Designing a minibinder against a Corynebacterium barstar domain

The target was a barstar (barnase inhibitor) domain-containing protein from Corynebacterium.

Target sequence: MIITTPVREPRDLYDALARATYRAGRPAPRNLDGMADLIKEFGVSRVLCAHWRLPDSDDARVRAVLADLGVELQL

Starting binder: SNEAKLEEYKDMYDGALDQIMLIMEMKRMLEEEGEEESEGGRKFMKGLMEEYEKNLERMERLRRKMEEVAAAL

A model of the two together, with the target as the first chain:
């Protein structure tokens, strides 16, 4: 999964993942649980992000969820 | 309904196609900058090509699903 738009808060990540998968057919995820559901449904195994700019606390929480799901984050 | 399923599959197909277009653009930028010659750039390029193949496979599966739904109408 490729993300070229800046990720400054978790919502930016959720919107980008929705845009890359089901697009306008459903609302984007609103929390980490919704993100996890999207990842499982679409078999996301890798996220490549050009501009990863999360604050440290958000970064830690997001990375923990990605790691738990076996998703590789490449910056 | 079958019409709703078809629209959902079309949206998913467009998402995968957009991913391929982004991958190809990113690949071009890396090649123009010469980044593919470094170890980090080669690893990143490998990741891009793996995502490219995954999106092609998704598009093919979605095409087959759309054909099945269309045939059921």

All the structures and binding effects that follow were predicted by computer, and none was measured.

Design 1. With alanine in place of Gly47, in the binder's second helix, predicted affinity improved. Glycine had only grazed the target, whereas the new methyl group rested against target Arg46. Alanine also favors a helix, which may have helped offset lost contacts with target Ile2 and Leu48. This became the parent sequence, the basis for further substitutions.

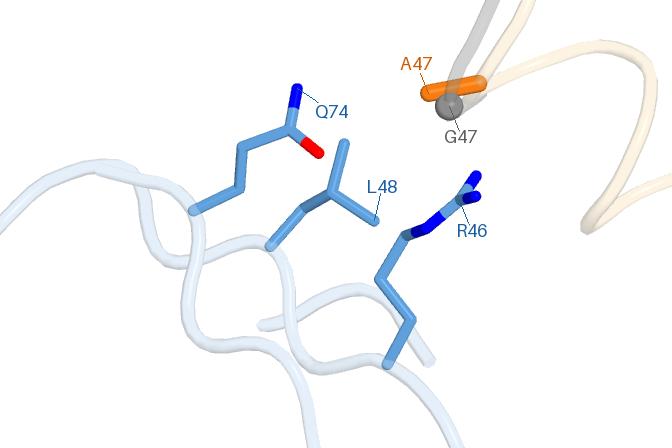
Alanine in place of Gly47 near target Arg46, Leu48 and Gln74, with the old side chain gray, the new orange and the target blue. Dashes in these pictures mark polar contacts in a single prediction; the text goes by what most predictions agree on, which may be fewer bonds.

Design 2. Our model suggested that serine in place of Met12 and tryptophan in place of Leu22, both in the first helix, severely hindered recognition. Methionine had lain against target Tyr22 and Phe42, while leucine had skimmed Ile2 and Thr4. No reliable binding arrangement emerged, so lost aromatic contact and added bulk both remained suspects. We kept the parent.

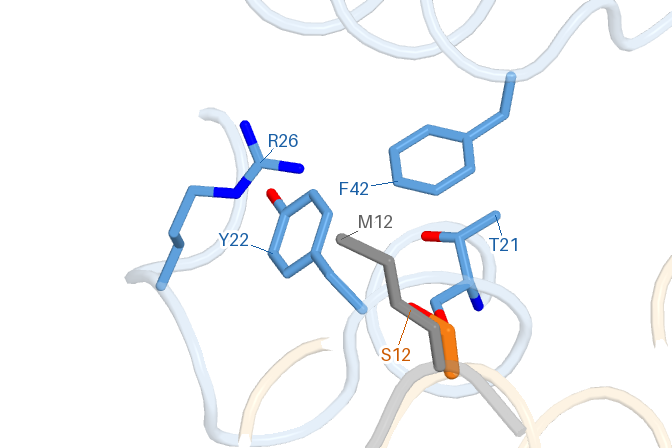
Serine in place of Met12, with target Tyr22 and Phe42.

Design 3. A mutant with threonine in place of Asp18, lysine in place of Leu22 and methionine in place of Lys54 was expected to bind far less avidly than the parent. The binder shifted. Thr18 reached target Tyr22 and Lys22 reached Ile2, but position 54 lost its hydrogen bond to Ser45, and binder Met12 left its aromatic partners. No single substitution could be blamed, and all were dropped.

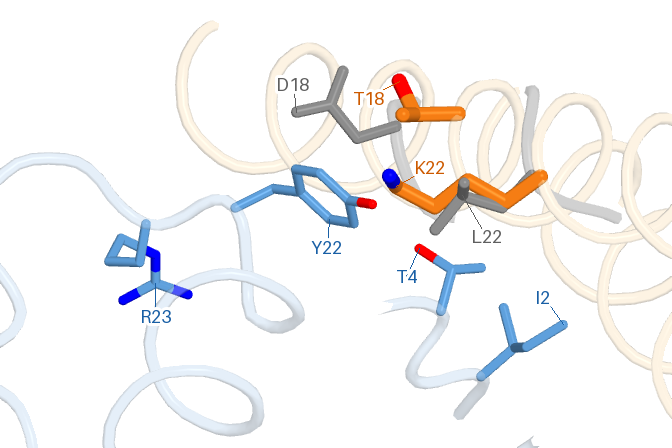
Lysine in place of Leu22 and threonine in place of Asp18, with target Ile2, Tyr22 and Arg23.

Design 4. Introducing asparagine in place of Asp11, in the first helix, increased computed affinity. Both side chains only brushed target residues Thr21 to Gly25, although binder Glu51 regained contact with Ile2. The local contacts did not explain why removing this charge helped. Asn11 was carried forward.

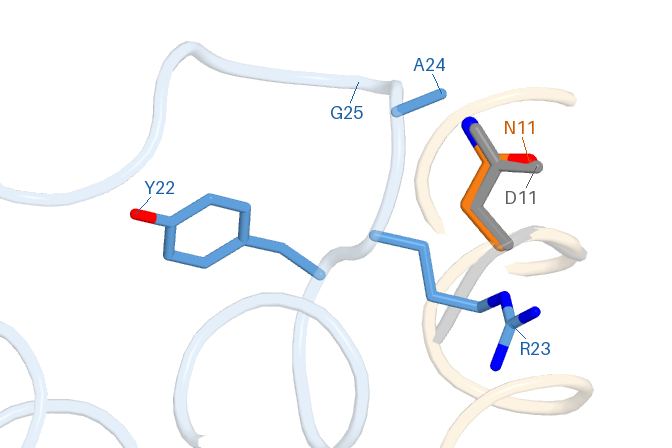
Asparagine in place of Asp11, beside target Tyr22 to Gly25.

Design 5. After we put glutamine in place of Met12 and alanine in place of Gly15, modelled affinity rose. Glutamine, long and uncharged like methionine, still lay against target Tyr22 and Phe42. One turn along, alanine nestled against Ala20, Thr21 and Arg23, which glycine had scarcely reached, and binder Asp14 also met Arg23. A snugger fit was a plausible cause, though the substitutions were not separated. Both entered the parent sequence.

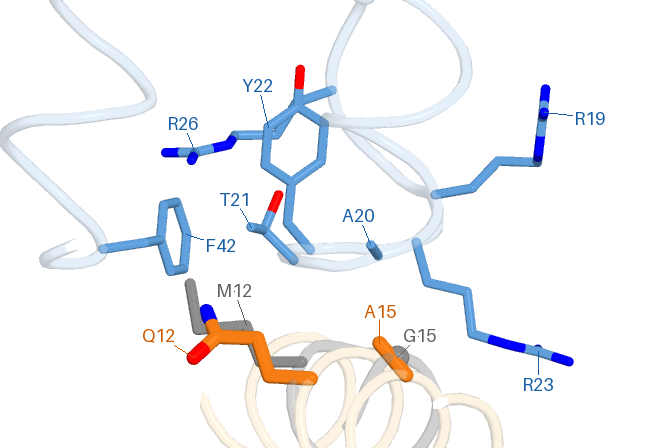
Glutamine in place of Met12 and alanine in place of Gly15, with target Ala20 to Arg23 and Phe42.

Design 6. Methionine in place of Gln12, phenylalanine in place of Met26 and alanine in place of Met29, all in the first helix, hardly affected predicted recognition. Position 12 kept its aromatic partners, and position 29 stayed clear of the target. Phe26 settled against target Ile2 and Ala50, but binder Gln19 stopped packing against Ile2, so gains and losses may have cancelled. The parent stood.

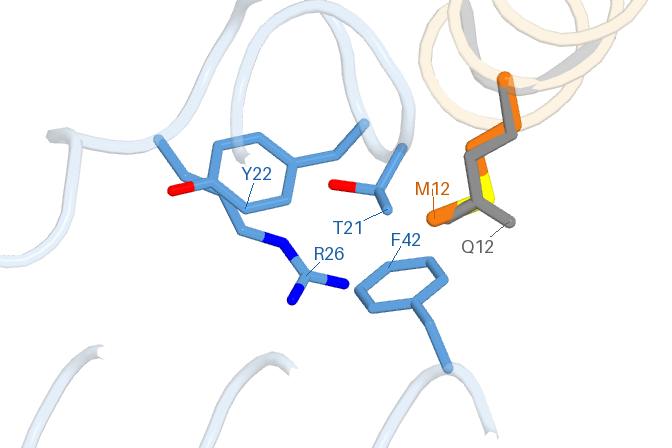
Methionine in place of Gln12, with target Tyr22 and Phe42.

Design 7. With glutamine in place of Lys54 and asparagine in place of Arg58, the mutant was predicted to bind less avidly. From the second helix, lysine had hydrogen-bonded to target Ser45, and arginine to the backbone of Thr21. The replacements were polar but apparently too short, since neither held a contact. We discarded them.

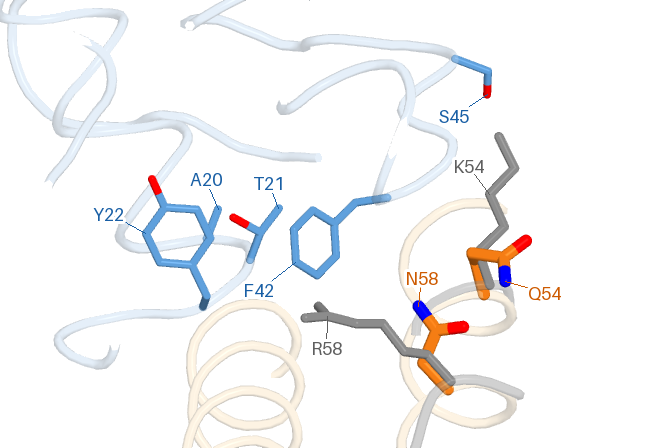
Glutamine in place of Lys54 and asparagine in place of Arg58, with target Thr21 and Ser45.

Design 8. Introducing histidine in place of Glu8, leucine in place of Lys54 and leucine in place of Arg58 lowered expected affinity. Position 8, in the first helix, merely traded a glancing contact with target Arg26 for one with Phe42. The leucines lost the same hydrogen bonds and found nothing to lean on, again suggesting a need for long hydrogen-bond donors. The parent was retained.

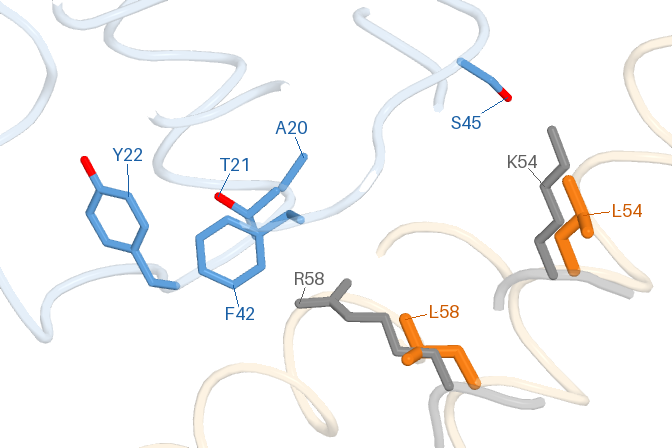
Leucine in place of both Lys54 and Arg58, with target Thr21 and Ser45.

Design 9. With leucine in place of Glu51, in the second helix, computed affinity fell. Glutamate had touched target Ile2 and hydrogen-bonded to the backbone of Met1. Leucine packed against target Met1 and Leu48, but this hydrophobic contact apparently could not repay the lost bond. Glu51 stayed.

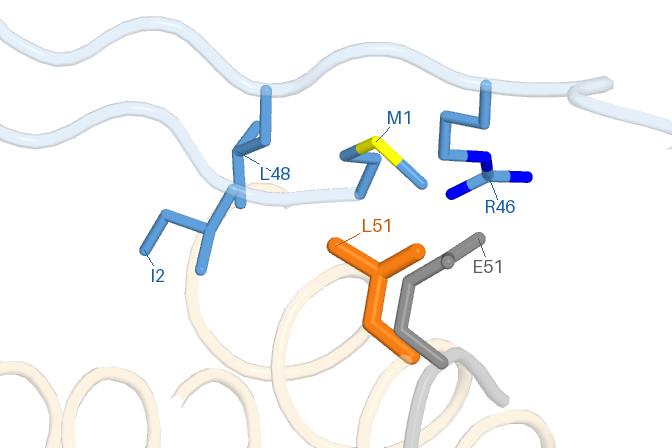
Leucine in place of Glu51, with target Met1, Ile2 and Leu48.

Design 10. The model indicated that isoleucine in place of Gln19, in the first helix, greatly hindered recognition. Glutamine had lain along target Met1 and Ile2, hydrogen-bonding to the Ile2 backbone. Isoleucine, with no amide to offer, packed only against Ala20. That backbone bond was probably an important anchor, and we kept Gln19.

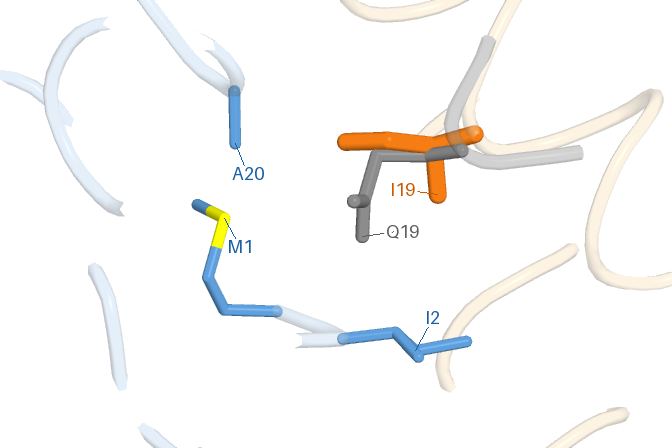
Isoleucine in place of Gln19, with target Met1, Ile2 and Ala20.

Design 11. The mutant with glutamate in place of Gln12 and arginine in place of Ala15 was expected to bind much less avidly. Glu12 lost hold of target Tyr22 and Phe42. Arg15 gained a hydrogen bond to the Thr21 backbone, but brought its positive charge close to target Arg23. Either new charge could have been responsible, and neither was kept.

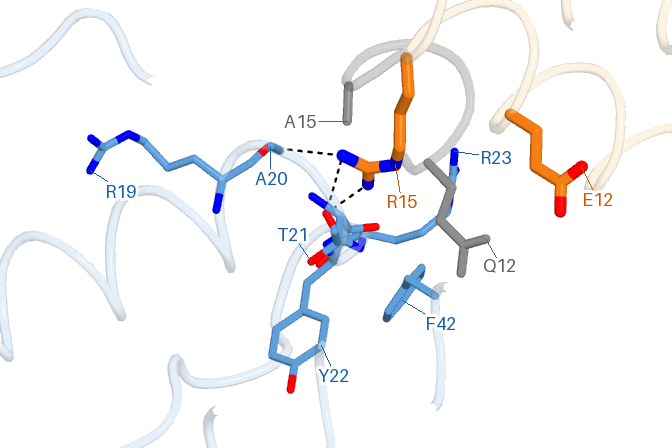
Arginine in place of Ala15 and glutamate in place of Gln12, with target Thr21, Tyr22, Arg23 and Phe42.

Design 12. Introducing tyrosine in place of Met26 raised predicted affinity. Methionine had hardly reached target Ile2, whereas the ring covered both Ile2 and Ala50. Binder Phe44 also gained contact with target Gln74 and Leu75, although Gln19 packed less against Ile2. Phenylalanine had made the same ring contacts without a net gain, so the hydroxyl, or the other substitutions in that design, may have mattered. Tyr26 joined the parent sequence.

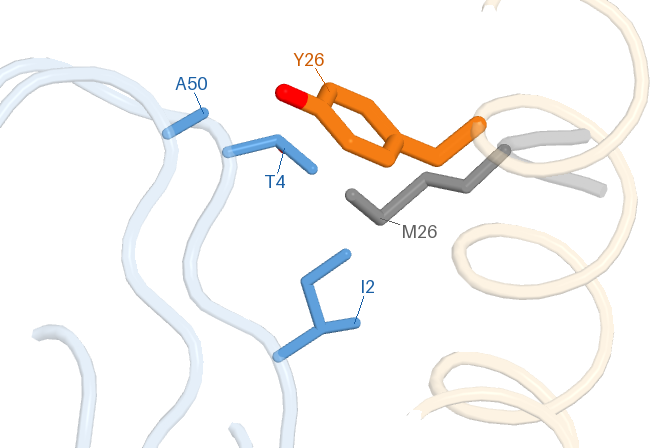
Tyrosine in place of Met26, with target Ile2, Thr4 and Ala50.

Design 13. With arginine in place of Gly40, tryptophan in place of Phe44 and isoleucine in place of Met66, all in the second helix, modelled affinity improved. Tryptophan kept phenylalanine's contacts with target Leu48, Gln74 and Leu75, and spread onto Ile2, Cys49 and Ala50. Both it and Arg40 hydrogen-bonded to the Leu75 backbone, while position 66 remained off the interface. The broader ring and new bonds probably helped, though none was tested alone. All three substitutions were carried forward.

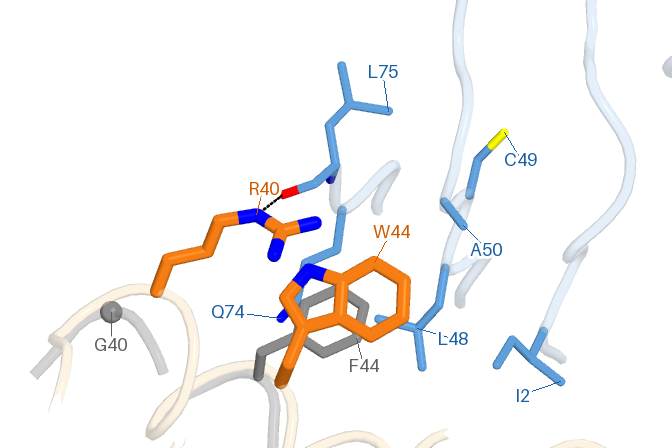
Tryptophan in place of Phe44 and arginine in place of Gly40, with target Ile2, Leu48 to Ala50, Gln74 and Leu75.

Design 14. Our model suggested that isoleucine in place of Glu8 had little effect on recognition. Glutamate's starting salt bridge to target Arg26 had already faded to a passing touch, so there was apparently little to lose when isoleucine made no contact. We kept the parent.

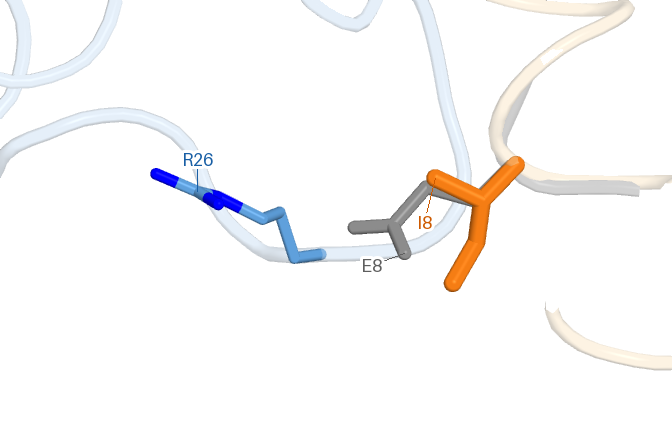
Isoleucine in place of Glu8, near target Arg26.

Design 15. With glutamate in place of Asp14, in the first helix, the mutant was expected to bind much as the parent did. Both acids rested against target Arg23, and the extra length seemed to add nothing. Asp14 remained.

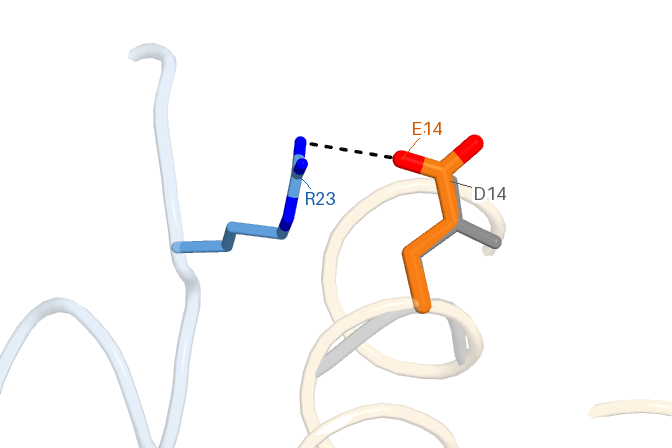
Glutamate in place of Asp14, beside target Arg23.

Design 16. Introducing alanine in place of Glu8, glutamate in place of Asp18 and threonine in place of Ser38 left computed affinity essentially unchanged. Neither Ala8 nor the loop residue Thr38 engaged the target. Glu18 kept aspartate's salt bridge to target Arg23 and added one to Arg19. However, binder Asp14 and Arg58 lost packing against Arg23 and Thr21 respectively, perhaps offsetting it. The parent stood.

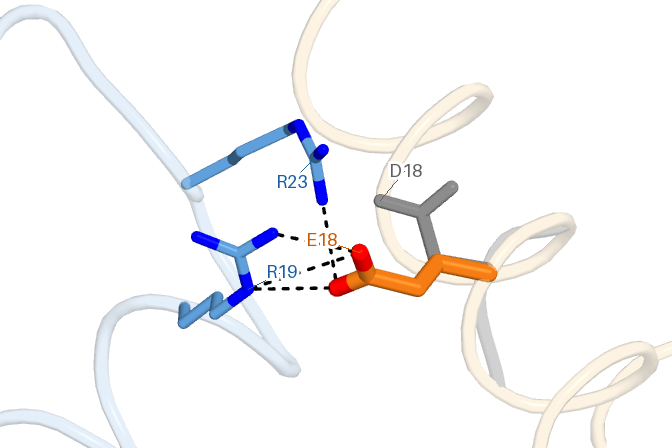
Glutamate in place of Asp18, with target Arg19 and Arg23.

Design 17. With isoleucine in place of Glu31, predicted affinity stayed about the same. This first-helix position made no lasting target contact with either side chain, which probably explained the indifference. We left the parent as it was.

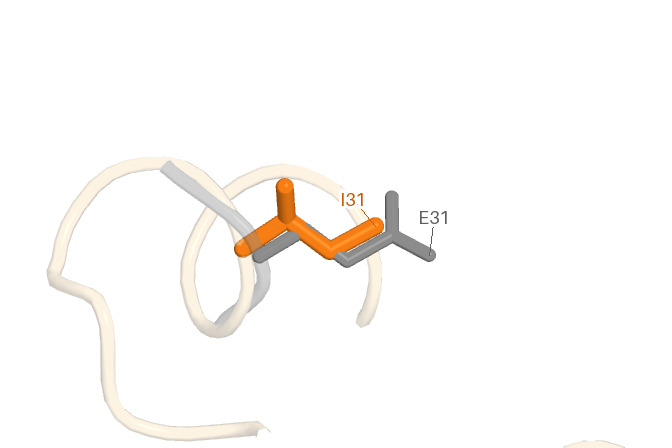
Isoleucine in place of Glu31, with no target residue near enough to draw.

Design 18. The model indicated that proline in place of Ala15 hindered recognition. Proline touched the same target residues, Ala20, Thr21 and Arg23, but it lacks the backbone hydrogen a helix needs and may have distorted this one. Binder Asp14 left Arg23, and Glu8 came near the like-charged target Glu41. Ala15 stayed.

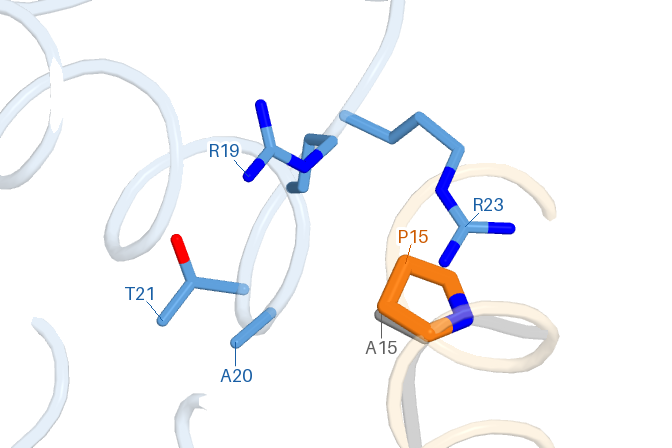
Proline in place of Ala15, with target Ala20, Thr21 and Arg23.

The best overall was design 13, which had a confidently modelled interface and was predicted to bind far better than the starting binder. It carried Asn11, Gln12, Ala15, Tyr26, Arg40, Trp44, Ala47 and Ile66.

Final sequence: SNEAKLEEYKNQYDAALDQIMLIMEYKRMLEEEGEEESERGRKWMKALMEEYEKNLERMERLRRKIEEVAAAL

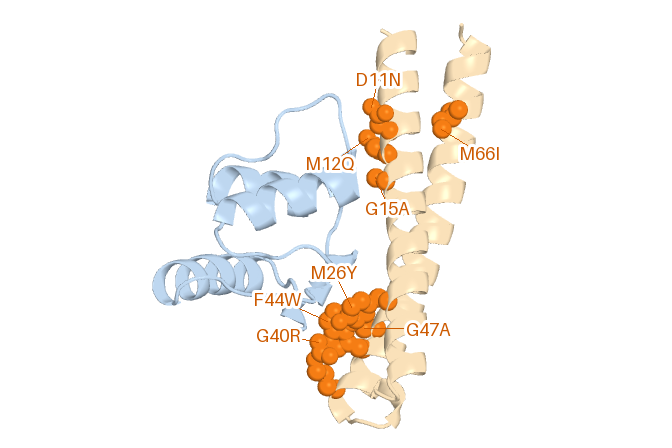
The final complex, with the target pale blue, the binder pale orange and the substituted side chains as orange spheres.

What did this target want? The predictions favored large aromatic side chains at binder positions 26 and 44, covering the surface around target Ile2, Leu48 and Ala50, and alanine at the close approaches, positions 15 and 47. They favored a long, uncharged residue at 12 against target Tyr22 and Phe42, asparagine over aspartate at 11, and acids at 14 and 18 beside target Arg23. Polar anchors completed the interface: binder Gln19, Glu51, Arg58 and Arg40 bonded to the target's backbone, and Lys54 to Ser45.

The predictions argued against hydrophobic replacements for Gln19 or Glu51, shortening Lys54 and Arg58 together, and proline at 15. Serine or glutamate at 12, arginine at 15 and changes at 22 also looked risky, though each was seen only alongside other substitutions.